Minibinder design against a Chloroflexota blue copper protein

The target is a blue (type 1) copper domain-containing protein from Chloroflexota, and the sequence used may be just one domain of it.

Target sequence: MATFEERVSPQTTRRRLVCGAGITMASLGVLPLLQACGDGKARVSDDGNRVIEMNDQMQFAPAHLTIRVGQTVTWRNAGAMVHTSTCDPASAQRREHAVFPDEAKPWDSGLIRKGESWSRSFDIPGEYTYFCIPHEAGGMIGSLSVEE

The site consists mostly of loops, including the stretches around Met81, Leu111 and Pro134, bordered by short helical segments and by Met58 on a strand. The binder is a helical minibinder of 68 residues.

Starting binder: DSEKLEYYYRADKLFQRMLDELEKKKGKFTKKKARKKLKLILDLFRELISEKKTEEWFEEKFEEIMNQ

The predicted pose of the binder on its target:
């Protein structure tokens, strides 16, 4: 099995993974994908990508999403609160809020402000639990199932 | 419960105001210094929203960070 070291993640070994691309924030708002609905459901773009909204109720909407290997998830801030999408045990207040398959790498979007988005592709199947750094104590926890 | 939710909203408004103030002043700092201040402010907010510290404490510590 081919392996490589990643200096940023404390727990991953045997990785051949490319982290999903982050869509950077500009001083202007970024809406590269489309006008996602604000009703808390994930939207599917024409290329099969999914959108998770983050709102002023400290929620990921939907809180649980199932995708296929190779699909991209976009987290979009639909409210005024500042959020992150983070799956990194080093940042979690509780271990169960940052869980990922052994072959996967952790992530941290950084701050996603009103109207901004951040995206990541998922190439490693399994179960993920992630959180919002500022709102972890408020219960802002999400999960992904990535199926082959 | 409604008292906890009210607290979270109030705390989050303070946090957003502080991030806005940092954004207004970011040109006065190097990029590295601004990122460090942002990380510190985020750490302070996590203490506030966990109810370990008060809003007054948060405001005092924010001013200290911004004057460094």

All structures here are computed, and every reported effect comes from a model's assessment of the interface, with nothing measured. Mutations always refer to the binder. Each trial builds on the current lead, which at first is the starting binder.

Trial 1 is Y9K+F15L, and binding-wise the variant is predicted to be improved. Both positions are on the binder's first helix. Lys9 lies against target Met81 as the tyrosine did, which its long aliphatic stem allows. The smaller Leu15 trades target Pro134 for Val82, and binder Asp12 gains a hydrogen bond to the Val82 backbone. Binder Leu19, Leu38 and Leu42 lose some packing. The helix may sit better against the Val82 loop, though neither mutation can be credited alone. The variant becomes the current lead.

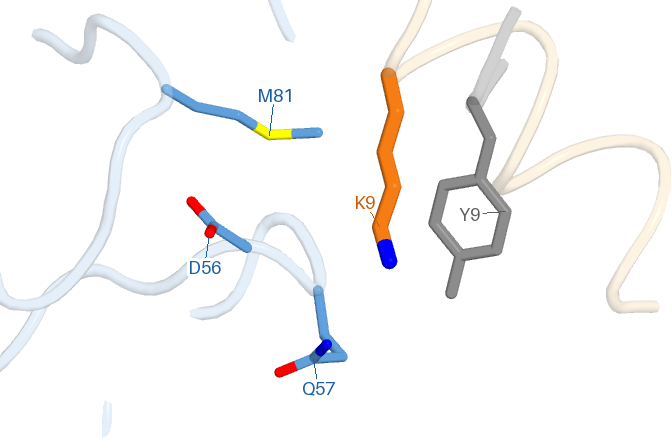
Y9K near target Asp56, Gln57 and Met81, with the old side chain gray, the new one orange and target residues blue. Dashes in these pictures mark polar contacts in a single prediction; the text follows the consensus of the predictions, so the two can differ.

Trial 2, Y8I+D12Y, is expected to make the binder far inferior to the current lead. In the lead, Tyr8 rests on target Met58 and Gly138, while Asp12 touches Met81 and hydrogen bonds to His135 and the Val82 backbone. The variant has no reliable modelled placement, so its contacts are unknown. Plausibly isoleucine lacks the ring's reach, or tyrosine is too bulky for the aspartate's spot.

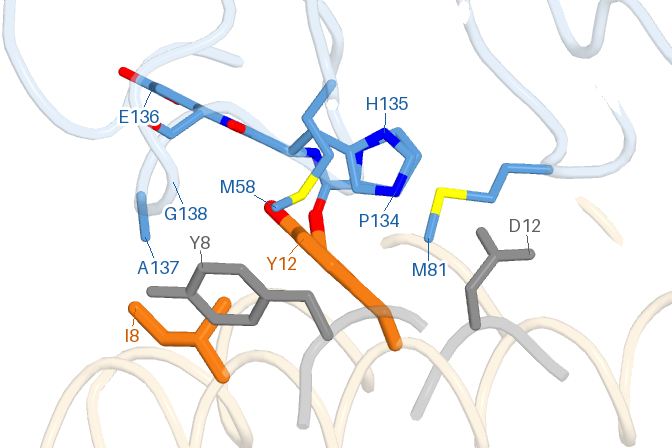
Y8I+D12Y with target Met58, Met81, His135 and Gly138.

If the binder takes Y8K+S50D in trial 3, the complex is predicted to form much less readily. Lys8 keeps target Met58 but loses Gly138, and binder Asp12 loses its bond to the Val82 backbone. Loop position 50 only grazes the target with either residue. A flexible, charged chain is probably a poor substitute for the ring at position 8, although the added aspartate may contribute.

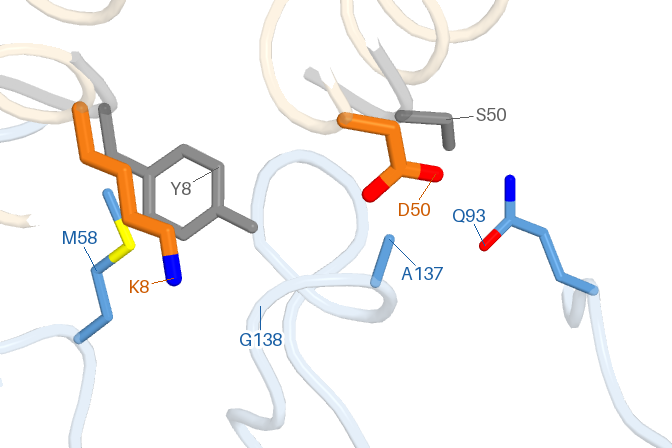
Y8K+S50D with target Met58, Gln93, Ala137 and Gly138.

For D12M+L38M, trial 4, the computed affinity declines sharply. The model cannot place this binder with confidence. Leu38, on the second helix, only brushes target Leu111 in the lead, so suspicion falls on position 12, where methionine cannot reproduce the carboxylate's hydrogen bonds.

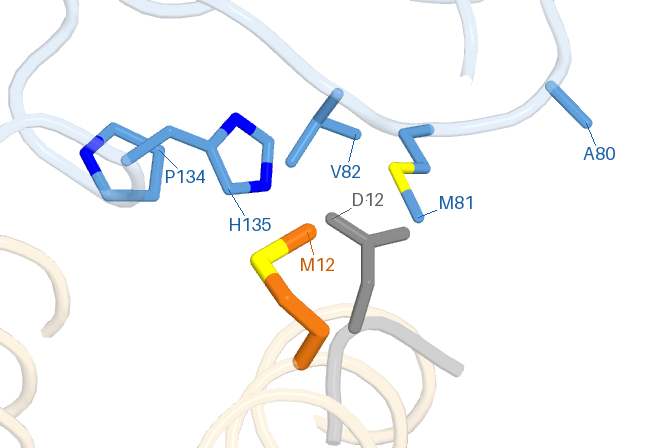
D12M with target Met81, Val82 and His135.

Trial 5 brings D12S+A34M, which is predicted to bind the target far worse. Ser12 still hydrogen bonds to target His135 but reaches neither Met81 nor the Val82 backbone. The binder shifts, and its Gln16 loses target Ala80 and Val82. Position 34 has no stable contact before or after. A bond to the histidine is apparently not enough to hold the helix in place.

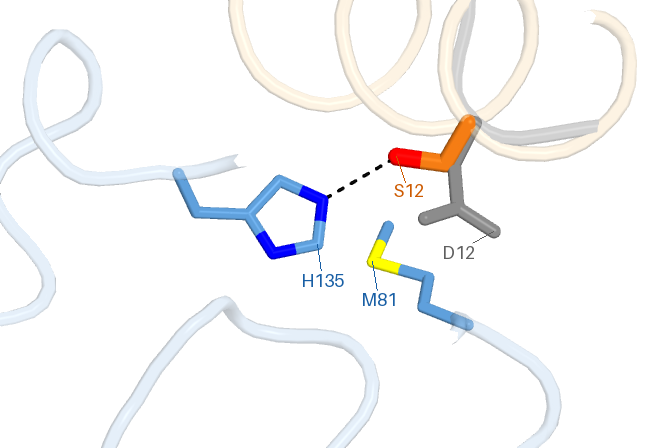
D12S with target Met81 and His135, the old binder superimposed on the new pose.

In trial 6, L5M+F45L, predicted binding is impaired. Met5, early in the first helix, adds target Met58 to the leucine's contact with Gln57. Leu45, on the second helix, stays on target Pro134. Binder Tyr8 and Leu19 gain contacts, but Asp12 loses His135 and Leu15 loses Val82. Aromatic rings stack well on proline, so removing Phe45 may cost more than the new contacts return.

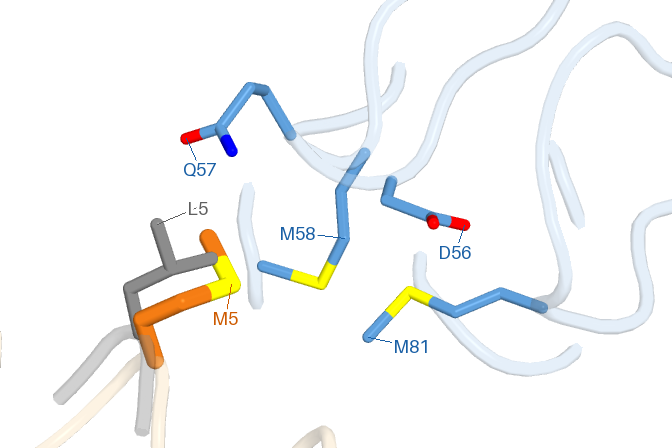
L5M with target Asp56, Gln57, Met58 and Met81.

Trial 7, L5F+K31I, presumably leaves the binder inferior to the current lead in modelled binding. Phe5 meets target Gln57 just as leucine did. Ile31, on the second helix, newly touches target Val8 and Ser9, outside the main site, while binder Asp12 loses its bond to the Val82 backbone. The extra hydrophobic surface brings no net benefit, and the contacts do not settle which mutation is responsible.

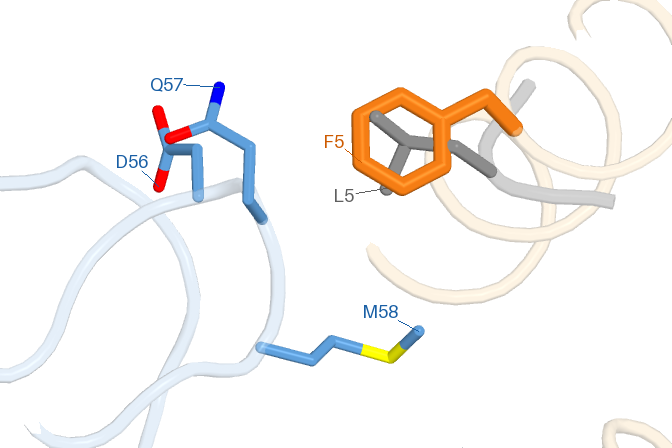
L5F with target Asp56, Gln57 and Met58.

With Q16Y+R35Q in trial 8, the complex is expected to form far less readily. On the first helix, Gln16 hydrogen bonds to the backbone of target Ala80 and lies against Val82, whereas Tyr16 keeps only the packing. Binder Tyr8 also loses Gly138, and Lys9 loses Met81. Position 35 has no lasting contact in either form, suggesting that the loss comes from swapping an amide for a bulky ring.

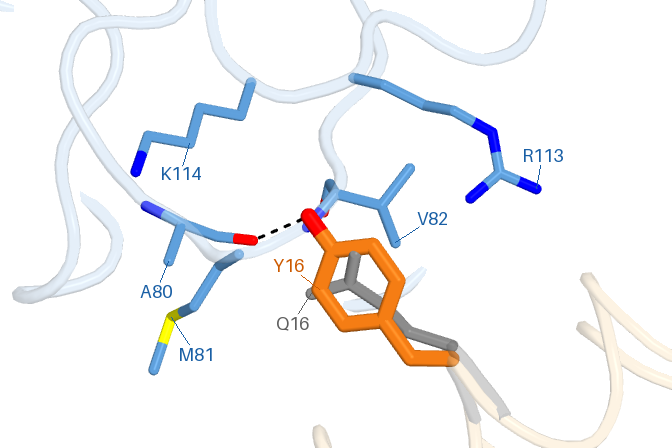
Q16Y with target Ala80, Val82 and Arg113.

For trial 9, D12E+L42V, predicted affinity falls steeply. No dependable pose emerges. Glutamate keeps the charge of Asp12, but its extra methylene may carry the carboxylate past its partners. Valine could also shorten the reach of position 42, on the second helix, to target Ile133.

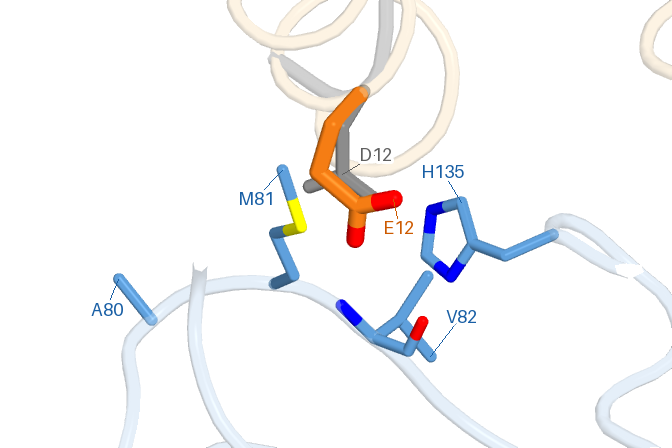
D12E with target Met81, Val82 and His135, the variant superimposed on the earlier design's pose.

Trial 10 is L42E+I49L, and the prediction is that it binds much worse. Glu42 leaves target Ile133 for Leu111, and loop residue 49 goes from skimming the surface to resting on Pro134. The binder moves, with Lys9 losing target Met81 and Asp12 losing His135. Putting a charge against hydrophobic side chains is a likely cost, though Leu49 may also help displace the binder.

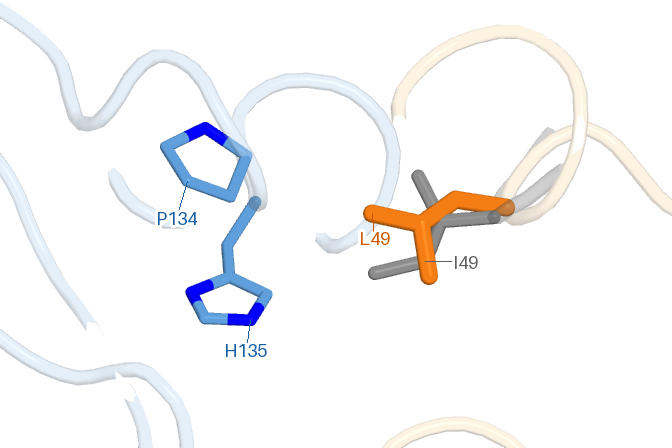
I49L with target Pro134 and His135, the old binder superimposed on the new pose.

In trial 11, I41V+F45Y, modelled binding is improved. Tyr45 keeps an aromatic ring on target Pro134, and position 41 has no stable target contact either way. Binder Tyr8 gains a hydrogen bond to the backbone of target Gly138, while Asp12 loses its bond to His135. Neither mutation adds a direct contact, so the benefit may come from a subtle resettling of the helices. Both are carried into the new lead.

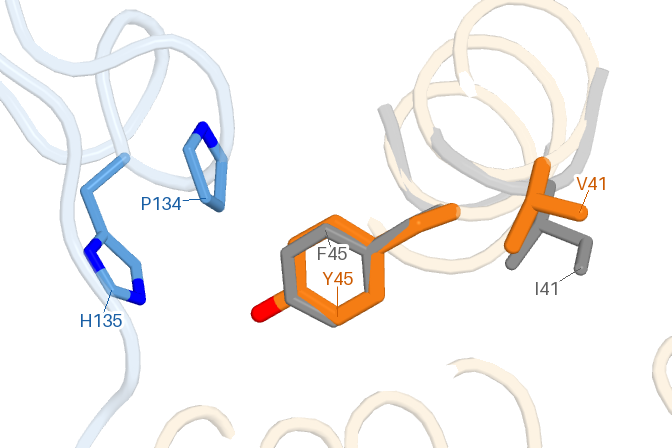
I41V+F45Y with target Pro134 and His135.

Trial 12, L5Q+D20Q, is predicted to leave the binder far behind the current lead. Gln5 exchanges packing on target Gln57 for a hydrogen bond to the Asp56 backbone. Further along the helix, neutral Gln20 gives up the aspartate's salt bridge with target Arg113. Binder Tyr8 loses Gly138, and Lys9 loses Met81. The first helix seems to loosen at both ends of its contact surface.

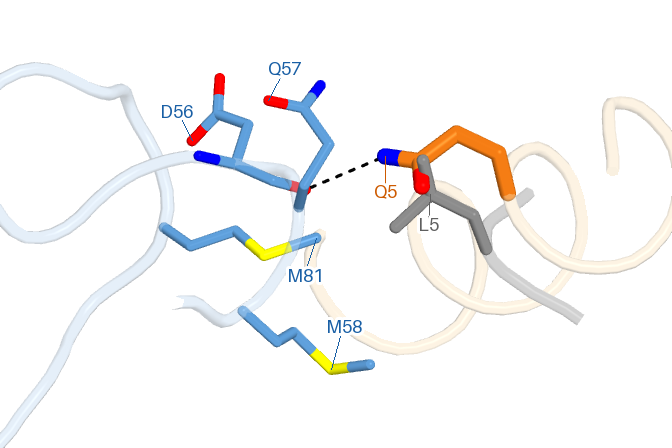
L5Q with target Asp56, Gln57, Met58 and Met81.

If the binder takes Q16N+I49G in trial 13, the complex should form more readily, by the model's estimate. In the lead, Gln16 bonds to target Arg113 as well as the Ala80 backbone. The shorter Asn16 keeps both, gives up packing on Val82, and also engages Arg113 through its own backbone. Position 49 goes from no stable contact to grazing target Gln93 and Ala137.

The pose shifts: binder Asp12 regains His135, Leu19 meets Arg113, and the Glu51 backbone bonds to Gln93, while Lys9 loses Met81 and Arg46 loses Ser91 and Gln93. A shorter amide and a more flexible loop may together permit a better fit. This variant becomes the current lead.

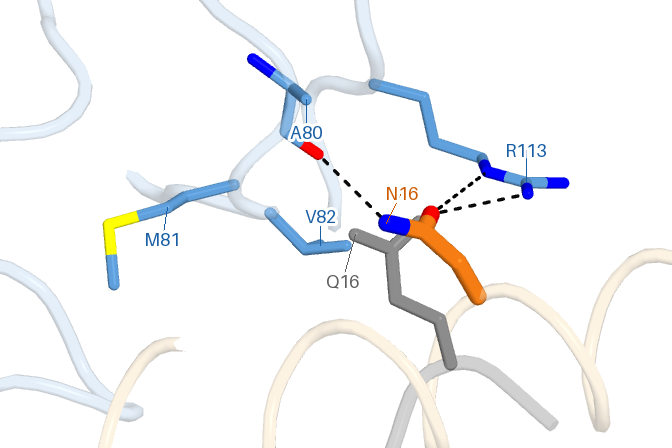
Q16N with target Ala80, Val82 and Arg113.

For D12Y+F58Y, trial 14, the expected affinity drops heavily. The model finds no trustworthy placement. Phe58, on the third helix, lies against target Ile133 and Pro134 in the lead, where an added hydroxyl might be unwelcome. However, D12Y gave the same result with a different partner in trial 2, making it the likelier cause.

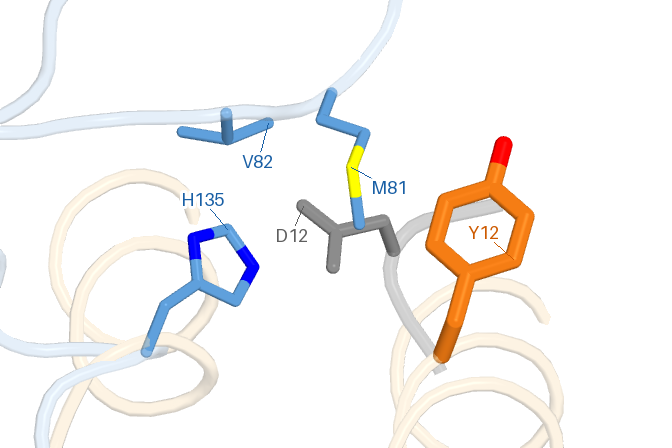
D12Y with target Met81, Val82 and His135, the variant superimposed on the earlier design's pose.

Trial 15 brings D12I+L15W, predicted to bind far worse. Again the pose is uncertain. Isoleucine has no side-chain group to hydrogen bond with target His135 or the Val82 backbone, and tryptophan may crowd the space that Leu15 fills beside Val82.

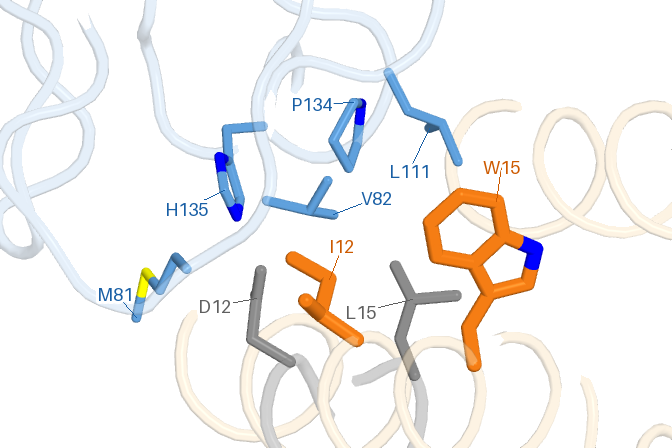
D12I+L15W with target Met81, Val82, Leu111, Pro134 and His135.

In trial 16, D12T+D20Q, predicted binding is severely impaired. There is no credible pose to inspect. Threonine is polar but shorter than aspartate and uncharged, and Gln20 cannot form the salt bridge to target Arg113, so both mutations could contribute.

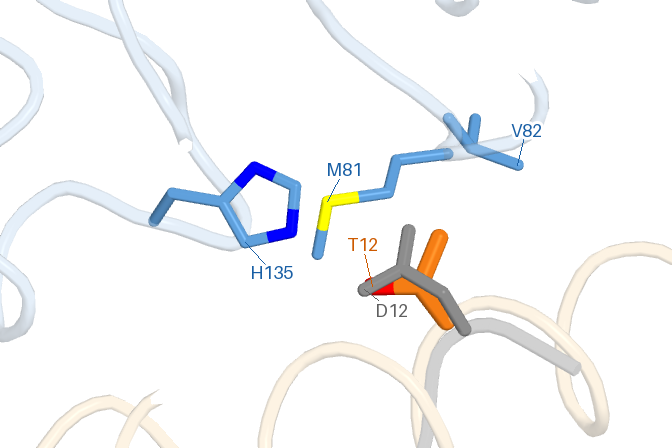
D12T with target Met81, Val82 and His135, the variant superimposed on the earlier design's pose.

The best design overall is that of trial 13, carrying Y9K+F15L+Q16N+I41V+F45Y+I49G. It is predicted to bind far better than the starting binder, and its interface is modelled with confidence.

Final binder: DSEKLEYYKRADKLLNRMLDELEKKKGKFTKKKARKKLKLVLDLYRELGSEKKTEEWFEEKFEEIMNQ

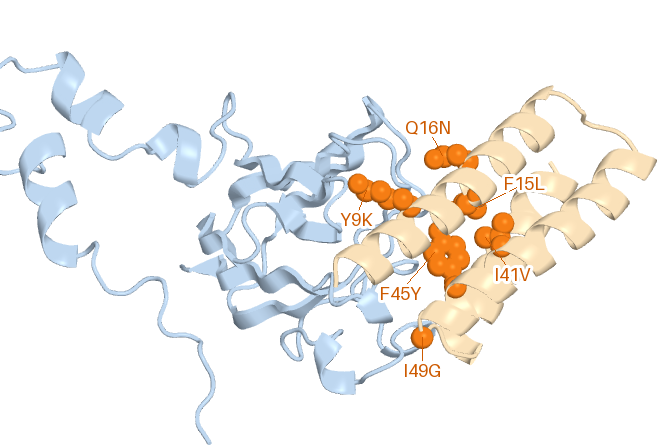
The final complex, with the target pale blue, the binder pale orange and side chains that differ from the start as orange spheres.

The predictions favor a first helix with closely fitted polar groups, although mutations always came in pairs and individual roles are inferred. The clearest preference is for binder Asp12, beside target Met81, Val82 and His135: every variant replacing it fares far worse, even with glutamate or serine. Position 16 suits a small amide for the target's Ala80 backbone and Arg113, and position 20 an acid for Arg113, which binder Glu23 also pairs with. Around these, the model favors Leu5 on target Gln57 and Met58, Tyr8 on Met58 and Gly138, and Leu15 on Val82.

Elsewhere, the favored design has an aromatic residue at 45 over target Pro134, leucine at 42 and glycine at 49. Binder Trp57 and Phe58 cover the patch around target Ile133, while Glu51 and Lys61 form salt bridges with target Arg94 and Asp108, though of these only Phe58 was varied. The predictions argue against replacing Asp12, removing the rings at 8 or 45, adding bulk at 16, putting a charge at 42 or neutralizing Asp20.